# Mutating an antibody against a MerR-type protein

The starting design is an antibody Fv that sits across a loop and nearby helices of an HTH MerR-type domain-containing protein from Chloroflexota. All structures and binding outcomes here come from computation, not experiment.

Target sequence: MPIRINGSIYYRTAEAARIAGVSRSTLLRWVEKGIIEDTPRRDRRGWRLFTEEAVKEIKREASTVEESEQCGRVSGRQ

Starting heavy and light variable domains: VH: QVQLVQSGAEVKKPGSSVKVSCKASGGSFDDYNIIWVRQAPGQGLEWMGRIIPISGNANYAQKFQGRVTITADKSTTTAYMELSSLRSEDTAVYYCARTPRRKFSEGYPDWGQGTLVTVSS VL: DIQMTQSPSTLSASVGDRVTITCRASQSIDSYLAWYQQKPGKAPKLLIYKASNLQSGVPSRFSGSGSGTEFTLTISSLQPDDFATYYCQQAYLSPKTFGQGTKLEIK

Backbone model:
């Protein structure tokens, strides 16, 4: 469920991951490895708040990984 | 010890494109993100975008979206910034800078020497 | 985008003075603010990160404070090497915008 703070829309990790089509654990791993830039914004419980721009970046990464896996599977069969 | 060495000054005509390089040495190229910042003569610093070399993922300021492309070549440890459809107001010194990949609040401790791009008729 | 506003735009001071430069953000950036020094013809040099952490190799006469929307850079005893232009930068949200700069001049 998106969160509005001062007129801006944010997404917690689970929601950001769901919109981008990846698991929560995959997104957290990407953040930990620096593949996705971490966000300094936290809610009152300390949970990450991703912007809409961040969610778009996560979605681009998910698409890139899918393309690489497809190419890898095709190459591996050959 | 970190060094970021940029390509030399360029003079360009309006409507053309420029591609500035930034060669990184010292440390692993994958351990850092590369940022591009420009400074028009007598003006302040303007953030343009950044790339995460480990993923190739780039992010741009809205002002430059559609005109700027930031890339990285891990084999040569070099980042590039290409700005198209140049106008006179794009005349500036273009800097690359570096920040640790896994830290988001460290500022930019390492900077290139800057590349002057002059856009004139 | 988060707007960063510095004051004053120009500051005249003498060697030995205590100087303070302020930076205001258009929205809370928590403590994710950096300060840079820049001399003519040179790249910016990082002084302070995360509002109050002194970058390695920076003299202890430099200090930073603040959180939320209001931040200060203080030079406790101005030295000749400190005459330069100073920029704040928010590191909270992309684009990681800079303040317009404060030029510190010899009085």
């Amino acid at each position: 469920m998106p969160i509005r703070i001062n007129g801006s829309i944010y997404y917690r990790t689970a929601e950001a991951a769901r919109i981008a089509g990846v698991s929560r654990s995959t997104l957290l791993r990407w953040v930990e490895k620096g593949i996705i830039e971490d966000t300094p914004r936290r809610d009152r419980r300390g949970w990450r708040l991703f912007t809409e721009e961040a969610v778009k970046e996560i979605k681009r990464e998910a698409s890139t990984v899918e393309e690489s896996e497809q190419c890898g599977r095709v190459s591996g069969r050959q | 010890q970190v060094q970021l060495v940029q390509s030399g000054a360029e003079v360009k005509k309006p409507g053309s494109s420029v591609k500035v390089s930034c060669k990184a040495s010292g440390g692993s190229f994958d351990d850092y993100n590369i940022i591009w910042v420009r400074q028009a003569p007598g003006q302040g610093l303007e953030w343009m975008g950044r790339i995460i070399p480990i993923s190739g993922n780039a992010n741009y300021a809205q002002k430059f979206q559609g005109r700027v492309t930031i890339t990285a070549d891990k084999s040569t440890t070099t980042a590039y910034m290409e700005l198209s459809s140049l106008r006179s107001e794009d005349t500036a010194v273009y800097y690359c800078a570096r920040t640790p990949r896994r830290k988001f609040s460290e500022g930019y401790p390492d900077w290139g020497q800057g590349t002057l791009v002059t856009v004139s008729s | 985008d988060i707007q960063m506003t510095q004051s004053p735009s120009t500051l005249s001071a003498s060697v030995g003075d205590r100087v303070t430069i302020t930076c205001r953000a258009s929205q809370s950036i928590d403590s994710y603010l950096a300060w840079y020094q820049q001399k003519p013809g040179k790249a910016p040099k990082l002084l302070i990160y995360k509002a109050s952490n002194l970058q390695s190799g920076v003299p202890s006469r430099f200090s930073g404070s603040g959180s939320g929307t209001e931040f200060t850079l203080t030079i406790s005893s101005l030295q000749p090497d400190d005459f330069a232009t100073y920029y704040c930068q928010q590191a909270y949200l992309s684009p990681k915008t800079f303040g317009q700069g404060t030029k510190l001049e010899i009085k």

Numbering runs sequentially along each chain, without an antibody numbering scheme. Heavy Arg50 forms salt bridges with target Glu37 and Glu57, and light Lys96 also pairs with Glu37. The heavy CDR3 lies along target Lys33, Gly34 and Asp38 through Pro40, while light Tyr32 and Tyr92 meet Pro40. Each mutant is built on and compared with the reference, the best design so far.

1. Heavy Ser105 has no steady contact, and light Tyr92 rests on target Pro40 and Arg41. Which way does binding move with heavy Ser105Tyr + light Tyr92Trp? Upward, by prediction, and this becomes the reference. Trp92 keeps both contacts, while Tyr105 covers target Asp38 through Pro40 and hydrogen-bonds to the loop's backbone. Heavy Phe104 shifts to target Glu37. Fuller coverage of the loop may explain the gain.

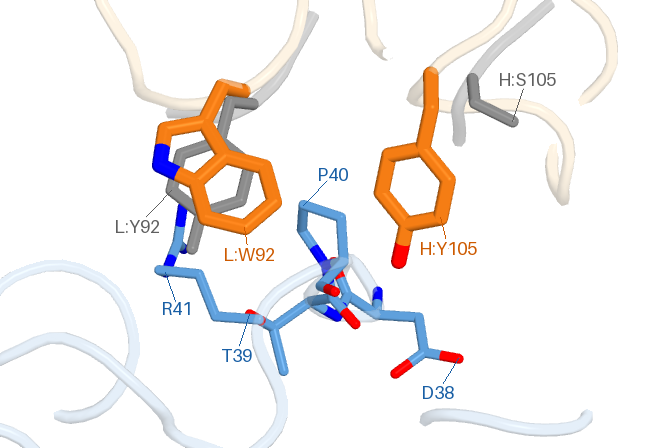
Light Tyr92Trp and heavy Ser105Tyr beside target Asp38 through Arg41, with old side chains gray, new ones orange and target residues blue. Dashes in these pictures mark polar contacts in a single prediction; the discussion ignores those that don't recur across predictions.

2. Heavy Asn59 hydrogen-bonds to target Glu53 and Glu57, and heavy Phe104 leans on Glu37. Does heavy Asn59Tyr + Phe104Ala make a better binder? No, a far worse one is predicted. No reliable pose emerges. Losing the asparagine's hydrogen bonds could matter, but the two mutations cannot be separated.

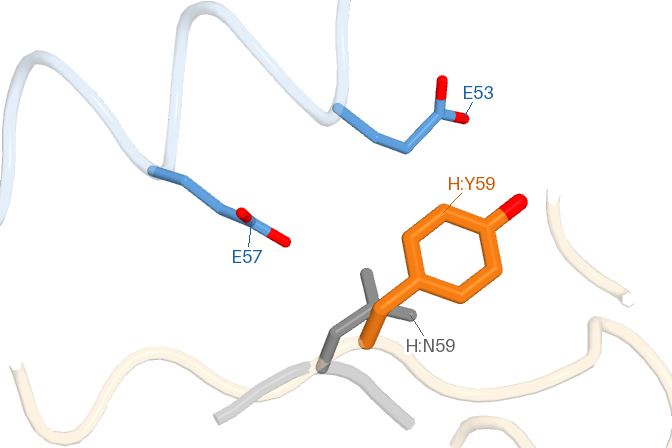
Heavy Asn59Tyr beside target Glu53 and Glu57.

3. Light Ser94 only grazes target Glu53, while heavy Phe104 still meets Glu37. Does heavy Phe104Ile + light Ser94Arg loosen the hold? Yes, the modelled hold is greatly reduced. An arginine near a glutamate sounds attractive, but the model finds no convincing placement, so contacts offer no explanation.

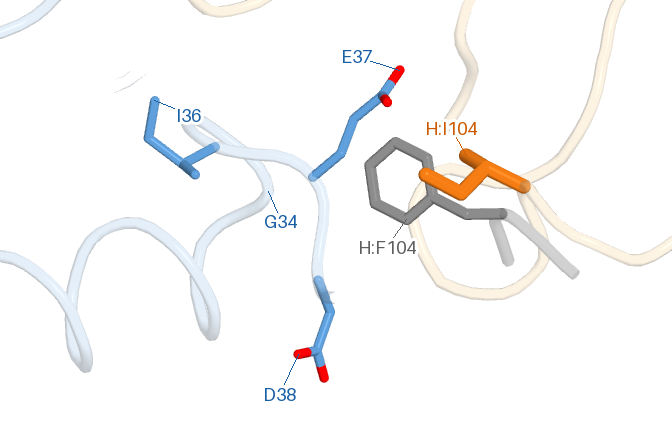
Heavy Phe104Ile near target Gly34, Ile36, Glu37 and Asp38.

4. Light Tyr32 rests on target Pro40, and light Leu93 brushes Arg41 and Thr51. Does light Tyr32Phe + Leu93Trp damage binding? It does; predicted binding suffers. Trp93 lies against target Arg41, but Phe32 has no steady contact. The bulky tryptophan may nudge the light chain out of position.

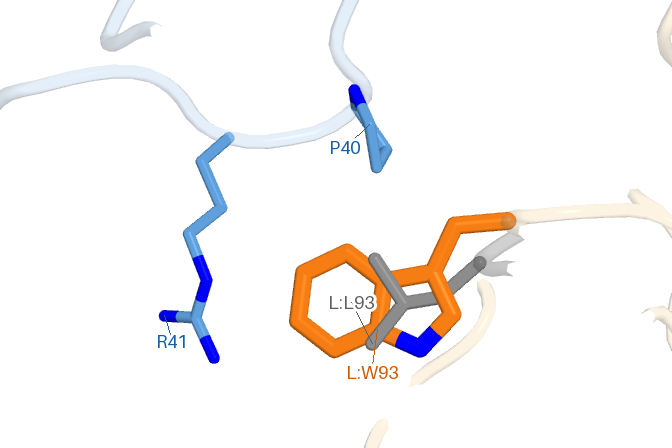
Light Leu93Trp near target Pro40 and Arg41, with the old binder laid onto the new pose.

5. Heavy Ser55, Arg101 and Tyr105 hydrogen-bond to the target backbone at Ile35, Lys33 and Asp38/Thr39 respectively, and heavy Asn59 bonds to Glu53 and Glu57. What is expected of heavy Ser55Asn + Asn59Lys + Arg101Asp + Tyr105Phe? Binding is likely much impaired relative to the reference. The pose is unresolved. Disturbing so many hydrogen bonds together may be too much, and Asp101 adds negative charge near an acidic loop.

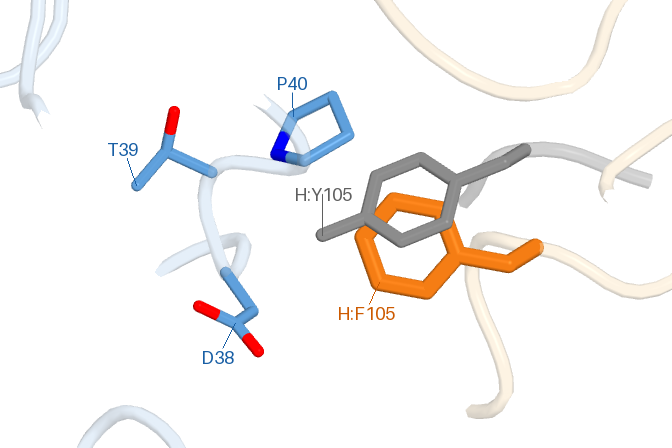
Heavy Tyr105Phe beside target Asp38, Thr39 and Pro40.

6. Heavy Arg101 and Arg102 grip target Glu32 through Gly34, while heavy Tyr105 and light Tyr32 share Pro40. Where does binding go with heavy Arg101Met + Arg102Gln + Tyr105Trp + light Tyr32Asn? Sharply downward, in the prediction. There is no trustworthy pose to inspect, though altering the contacts at both ends of the target loop is a plausible cause.

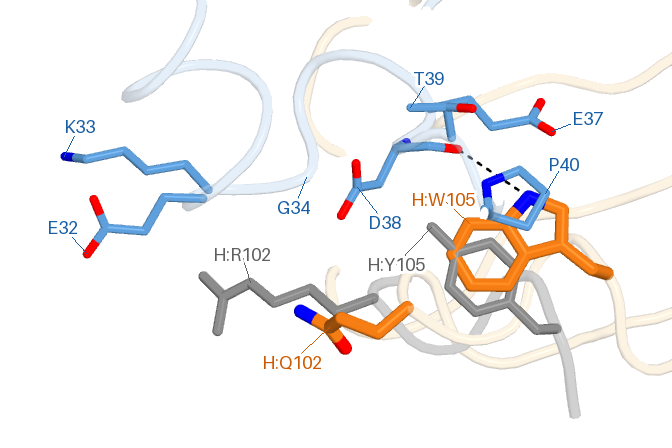
Heavy Tyr105Trp and Arg102Gln along target Glu32 through Gly34 and Glu37 through Pro40.

7. Heavy Ala58 bonds through its backbone to target Arg60, heavy Arg101 meets Lys33 and Gly34, and heavy Phe104 and light Lys96 both engage Glu37. Is heavy Ala58Thr + Arg101Pro + Phe104Ser + light Lys96Tyr a better binder? Yes, it is predicted to be, and all four mutations carry forward. Thr58 and Tyr96 barely reach the target, and Pro101 stays against its Gly34. Target Glu37 loses a salt bridge but gains hydrogen bonds from heavy Ser104 and Asn33. Small polar partners may suit this glutamate, and proline may stiffen the heavy CDR3.

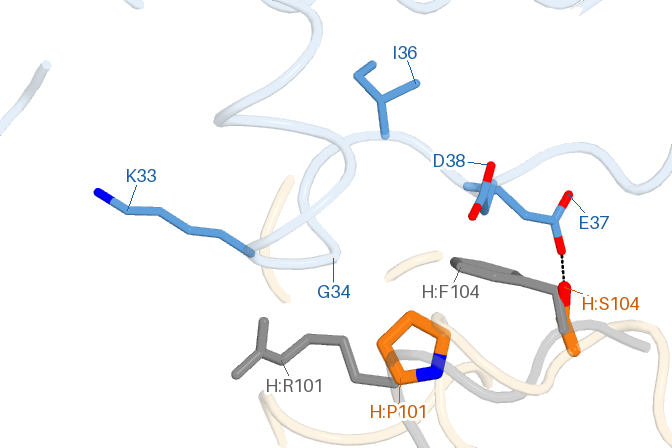
Heavy Phe104Ser and Arg101Pro near target Lys33, Gly34 and Ile36 through Asp38.

8. Heavy Asn33 bonds to target Glu37 and heavy Ser55 to the Ile35 backbone. Light Ser31 has no lasting contact, while light Trp92 covers target Pro40 and Arg41. Does heavy Asn33Arg + Ser55Asn + light Ser31Asp + Trp92Phe weaken the grip? Yes, the computed grip is far weaker. No dependable pose appears. Larger side chains at heavy 33 and 55 might crowd the target loop.

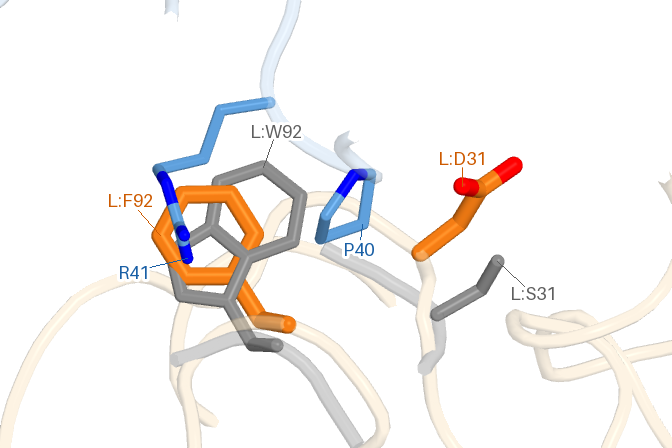
Light Trp92Phe and Ser31Asp near target Pro40 and Arg41.

9. Heavy Pro101 touches target Gly34, while heavy Tyr105, light Tyr32 and light Trp92 surround Pro40. Does heavy Pro101Arg + Tyr105Leu + light Tyr32Pro + Trp92Glu harm binding? It does; modelled binding suffers badly. Arg101 regains its bond to the target's Lys33 backbone, and Glu92 forms a salt bridge with Arg41 but leaves Pro40. Leu105 and Pro32 still touch that proline, yet these contacts apparently cannot replace three aromatic rings.

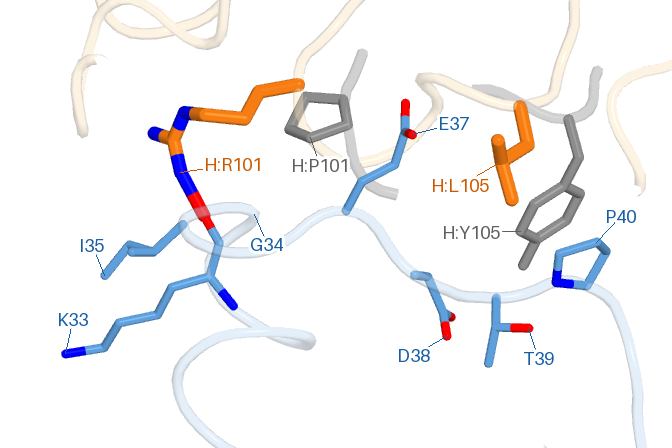
Heavy Tyr105Leu and Pro101Arg along target Lys33 through Ile35 and Glu37 through Pro40.

10. Heavy Tyr105 spans target Asp38 through Pro40, and light Trp92 covers Pro40 and Arg41, bonding to the latter through its backbone. How should heavy Tyr105Asp + light Trp92Phe compare with the reference? It is likely much worse. Asp105 hardly reaches target Pro40, and Phe92 keeps only its packing against Arg41. Uncovering the proline probably hurts, as may placing an acid near target Asp38.

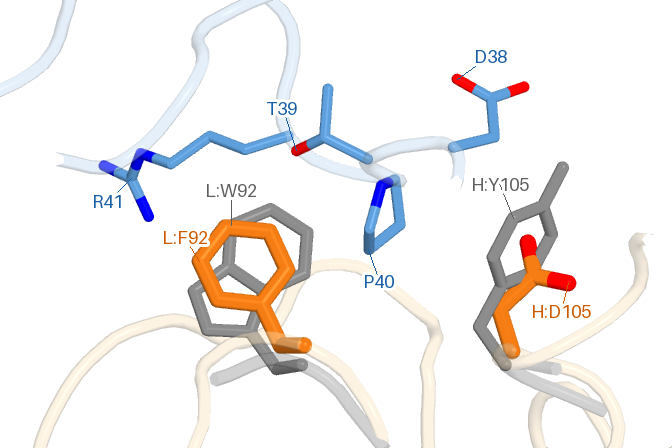
Light Trp92Phe and heavy Tyr105Asp beside target Asp38 through Arg41.

11. Heavy Pro100 has no steady contact, light Tyr32 meets target Pro40, and light Leu93 meets Arg41. Which way does heavy Pro100Asp + light Tyr32Phe + Leu93Ile move binding? Upward, the model says, making this the reference. Asp100 stays off the target, Phe32 holds target Pro40, and Ile93 reaches Thr51. The contacts do not single out a cause, but light 32 seems able to do without its hydroxyl.

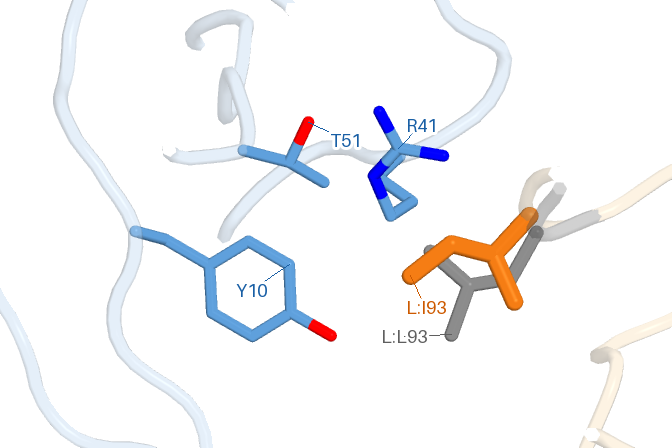
Light Leu93Ile among target Tyr10, Arg41 and Thr51.

12. Heavy Asn33 hydrogen-bonds to target Glu37, while heavy Pro53 makes no stable contact. Does heavy Asn33Ser + Pro53Leu improve the binder? Yes, by prediction, and both mutations are kept. Neither new residue steadily touches the target, but heavy Arg50 gains packing against target Glu37, and heavy Ile52 and Ser55 against Ile35. The benefit may be indirect, through reseating the heavy CDR2.

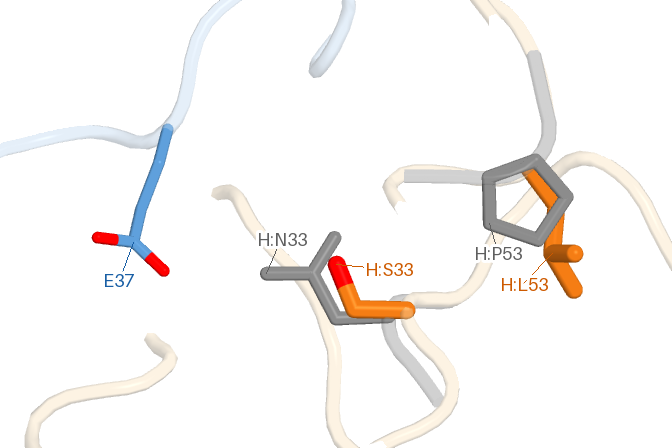
Heavy Asn33Ser and Pro53Leu shown with target Glu37.

13. Heavy Pro101 meets target Gly34 and Asp38, and heavy Ser104 bonds to Glu37. Light Phe32 touches target Pro40, and light Ile93 touches Tyr10 and Arg41. Does heavy Pro101Ala + Ser104Thr + light Phe32Tyr + Ile93Tyr reduce the hold? Yes, the predicted hold is weaker. Ala101 loses a backbone hydrogen bond with target Asp38, Thr104 touches Glu37 without bonding, and Tyr93 trades Arg41 for Thr51. The packing just gained by the heavy CDR2 also disappears, suggesting a poorer fit overall.

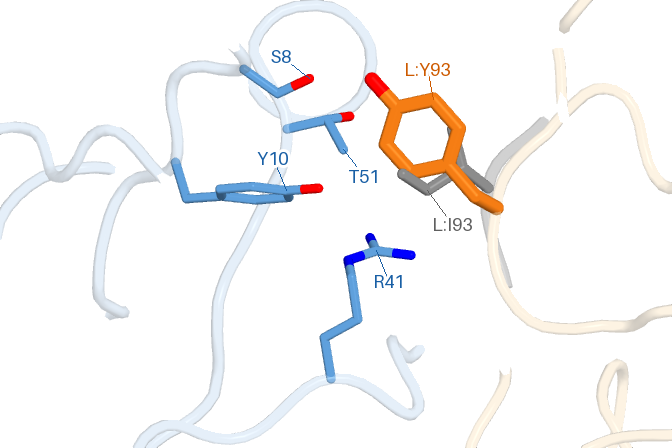
Light Ile93Tyr among target Ser8, Tyr10, Arg41 and Thr51.

14. Heavy Ser104 hydrogen-bonds to target Glu37, and light Trp92 lies over Pro40 and Arg41. Does heavy Ser104Phe + light Trp92Leu hurt binding? It does; computed binding declines. Phe104 touches target Glu37 and Pro40 but cannot supply serine's hydrogen bond. Leu92 keeps both packing partners but loses the backbone bond to target Arg41. Those losses may outweigh a new salt bridge from light Asp30 to that arginine.

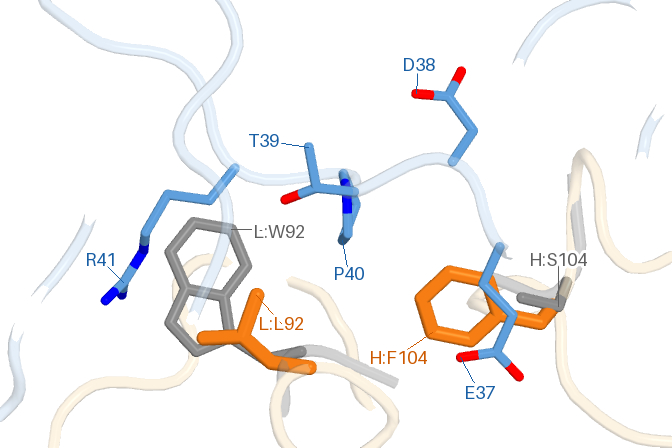
Light Trp92Leu and heavy Ser104Phe along target Glu37 through Arg41.

15. Heavy Asn57 bonds to target Glu61 and the Ile35 backbone, while heavy Tyr105 and light Trp92 flank Pro40. What is the outlook for heavy Asn57Asp + Tyr105Trp + light Trp92Ile? Binding is likely impaired relative to the reference. Asp57 pairs with target Arg60 but sits close to the like-charged Glu57. Trp105 covers target Asp38 through Pro40, while Ile92 loses Pro40. Repulsion and lost packing could both contribute.

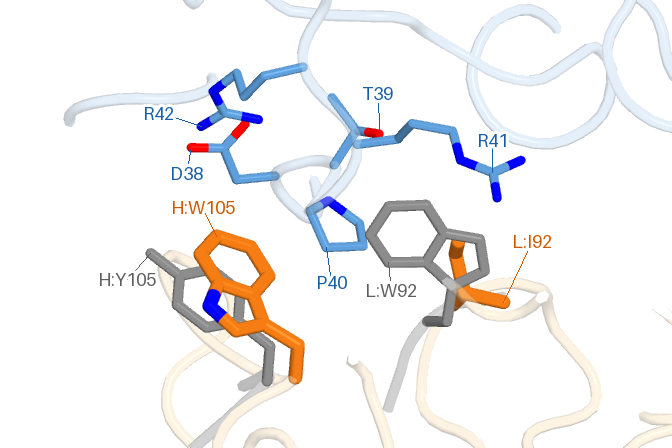
Heavy Tyr105Trp and light Trp92Ile beside target Asp38 through Arg42.

The best design is mutant 12, which accumulates the mutations of mutants 1, 7, 11 and 12. It is predicted to bind far better than the start, with a confidently modelled interface.

Final sequences: VH: QVQLVQSGAEVKKPGSSVKVSCKASGGSFDDYSIIWVRQAPGQGLEWMGRIILISGNTNYAQKFQGRVTITADKSTTTAYMELSSLRSEDTAVYYCARTDPRKSYEGYPDWGQGTLVTVSS VL: DIQMTQSPSTLSASVGDRVTITCRASQSIDSFLAWYQQKPGKAPKLLIYKASNLQSGVPSRFSGSGSGTEFTLTISSLQPDDFATYYCQQAWISPYTFGQGTKLEIK

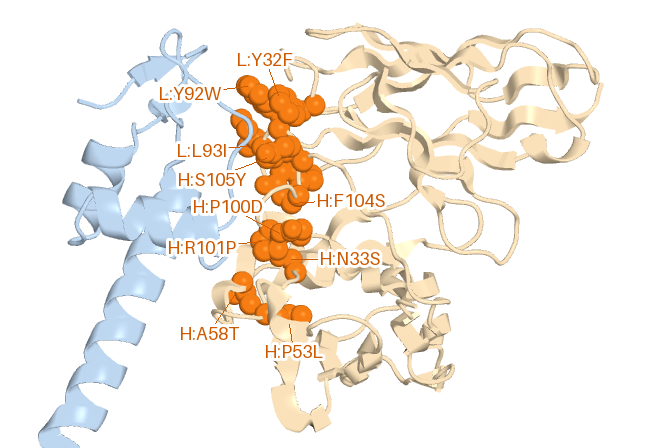
The final complex, with the target pale blue, the binder pale orange and side chains that differ from the start as orange spheres.

What does this target want? Since mutations always came in groups, individual preferences are inferences. The predictions favor aromatic rings around target Pro40, supplied by heavy Tyr105, light Phe32 and light Trp92. Every mutant that replaces Tyr105 or Trp92 fares worse. Beside them, a medium-sized aliphatic residue, light Ile93, fits target Tyr10 and Arg41.

At target Glu37, the predictions favor a salt bridge from heavy Arg50, backed by hydroxyls from heavy Ser104 and light Tyr96. Heavy Pro101 and Arg102 cover target Glu32 through Gly34. Heavy Ile52 and Ile54 give target Ile35 hydrophobic partners, while small, neutral, polar heavy Ser55 and Asn57 bond to its backbone.

The predictions argue against bulky aromatics at light 93, acids at heavy 57 or 105, and giving up packing around target Pro40 for an extra salt bridge.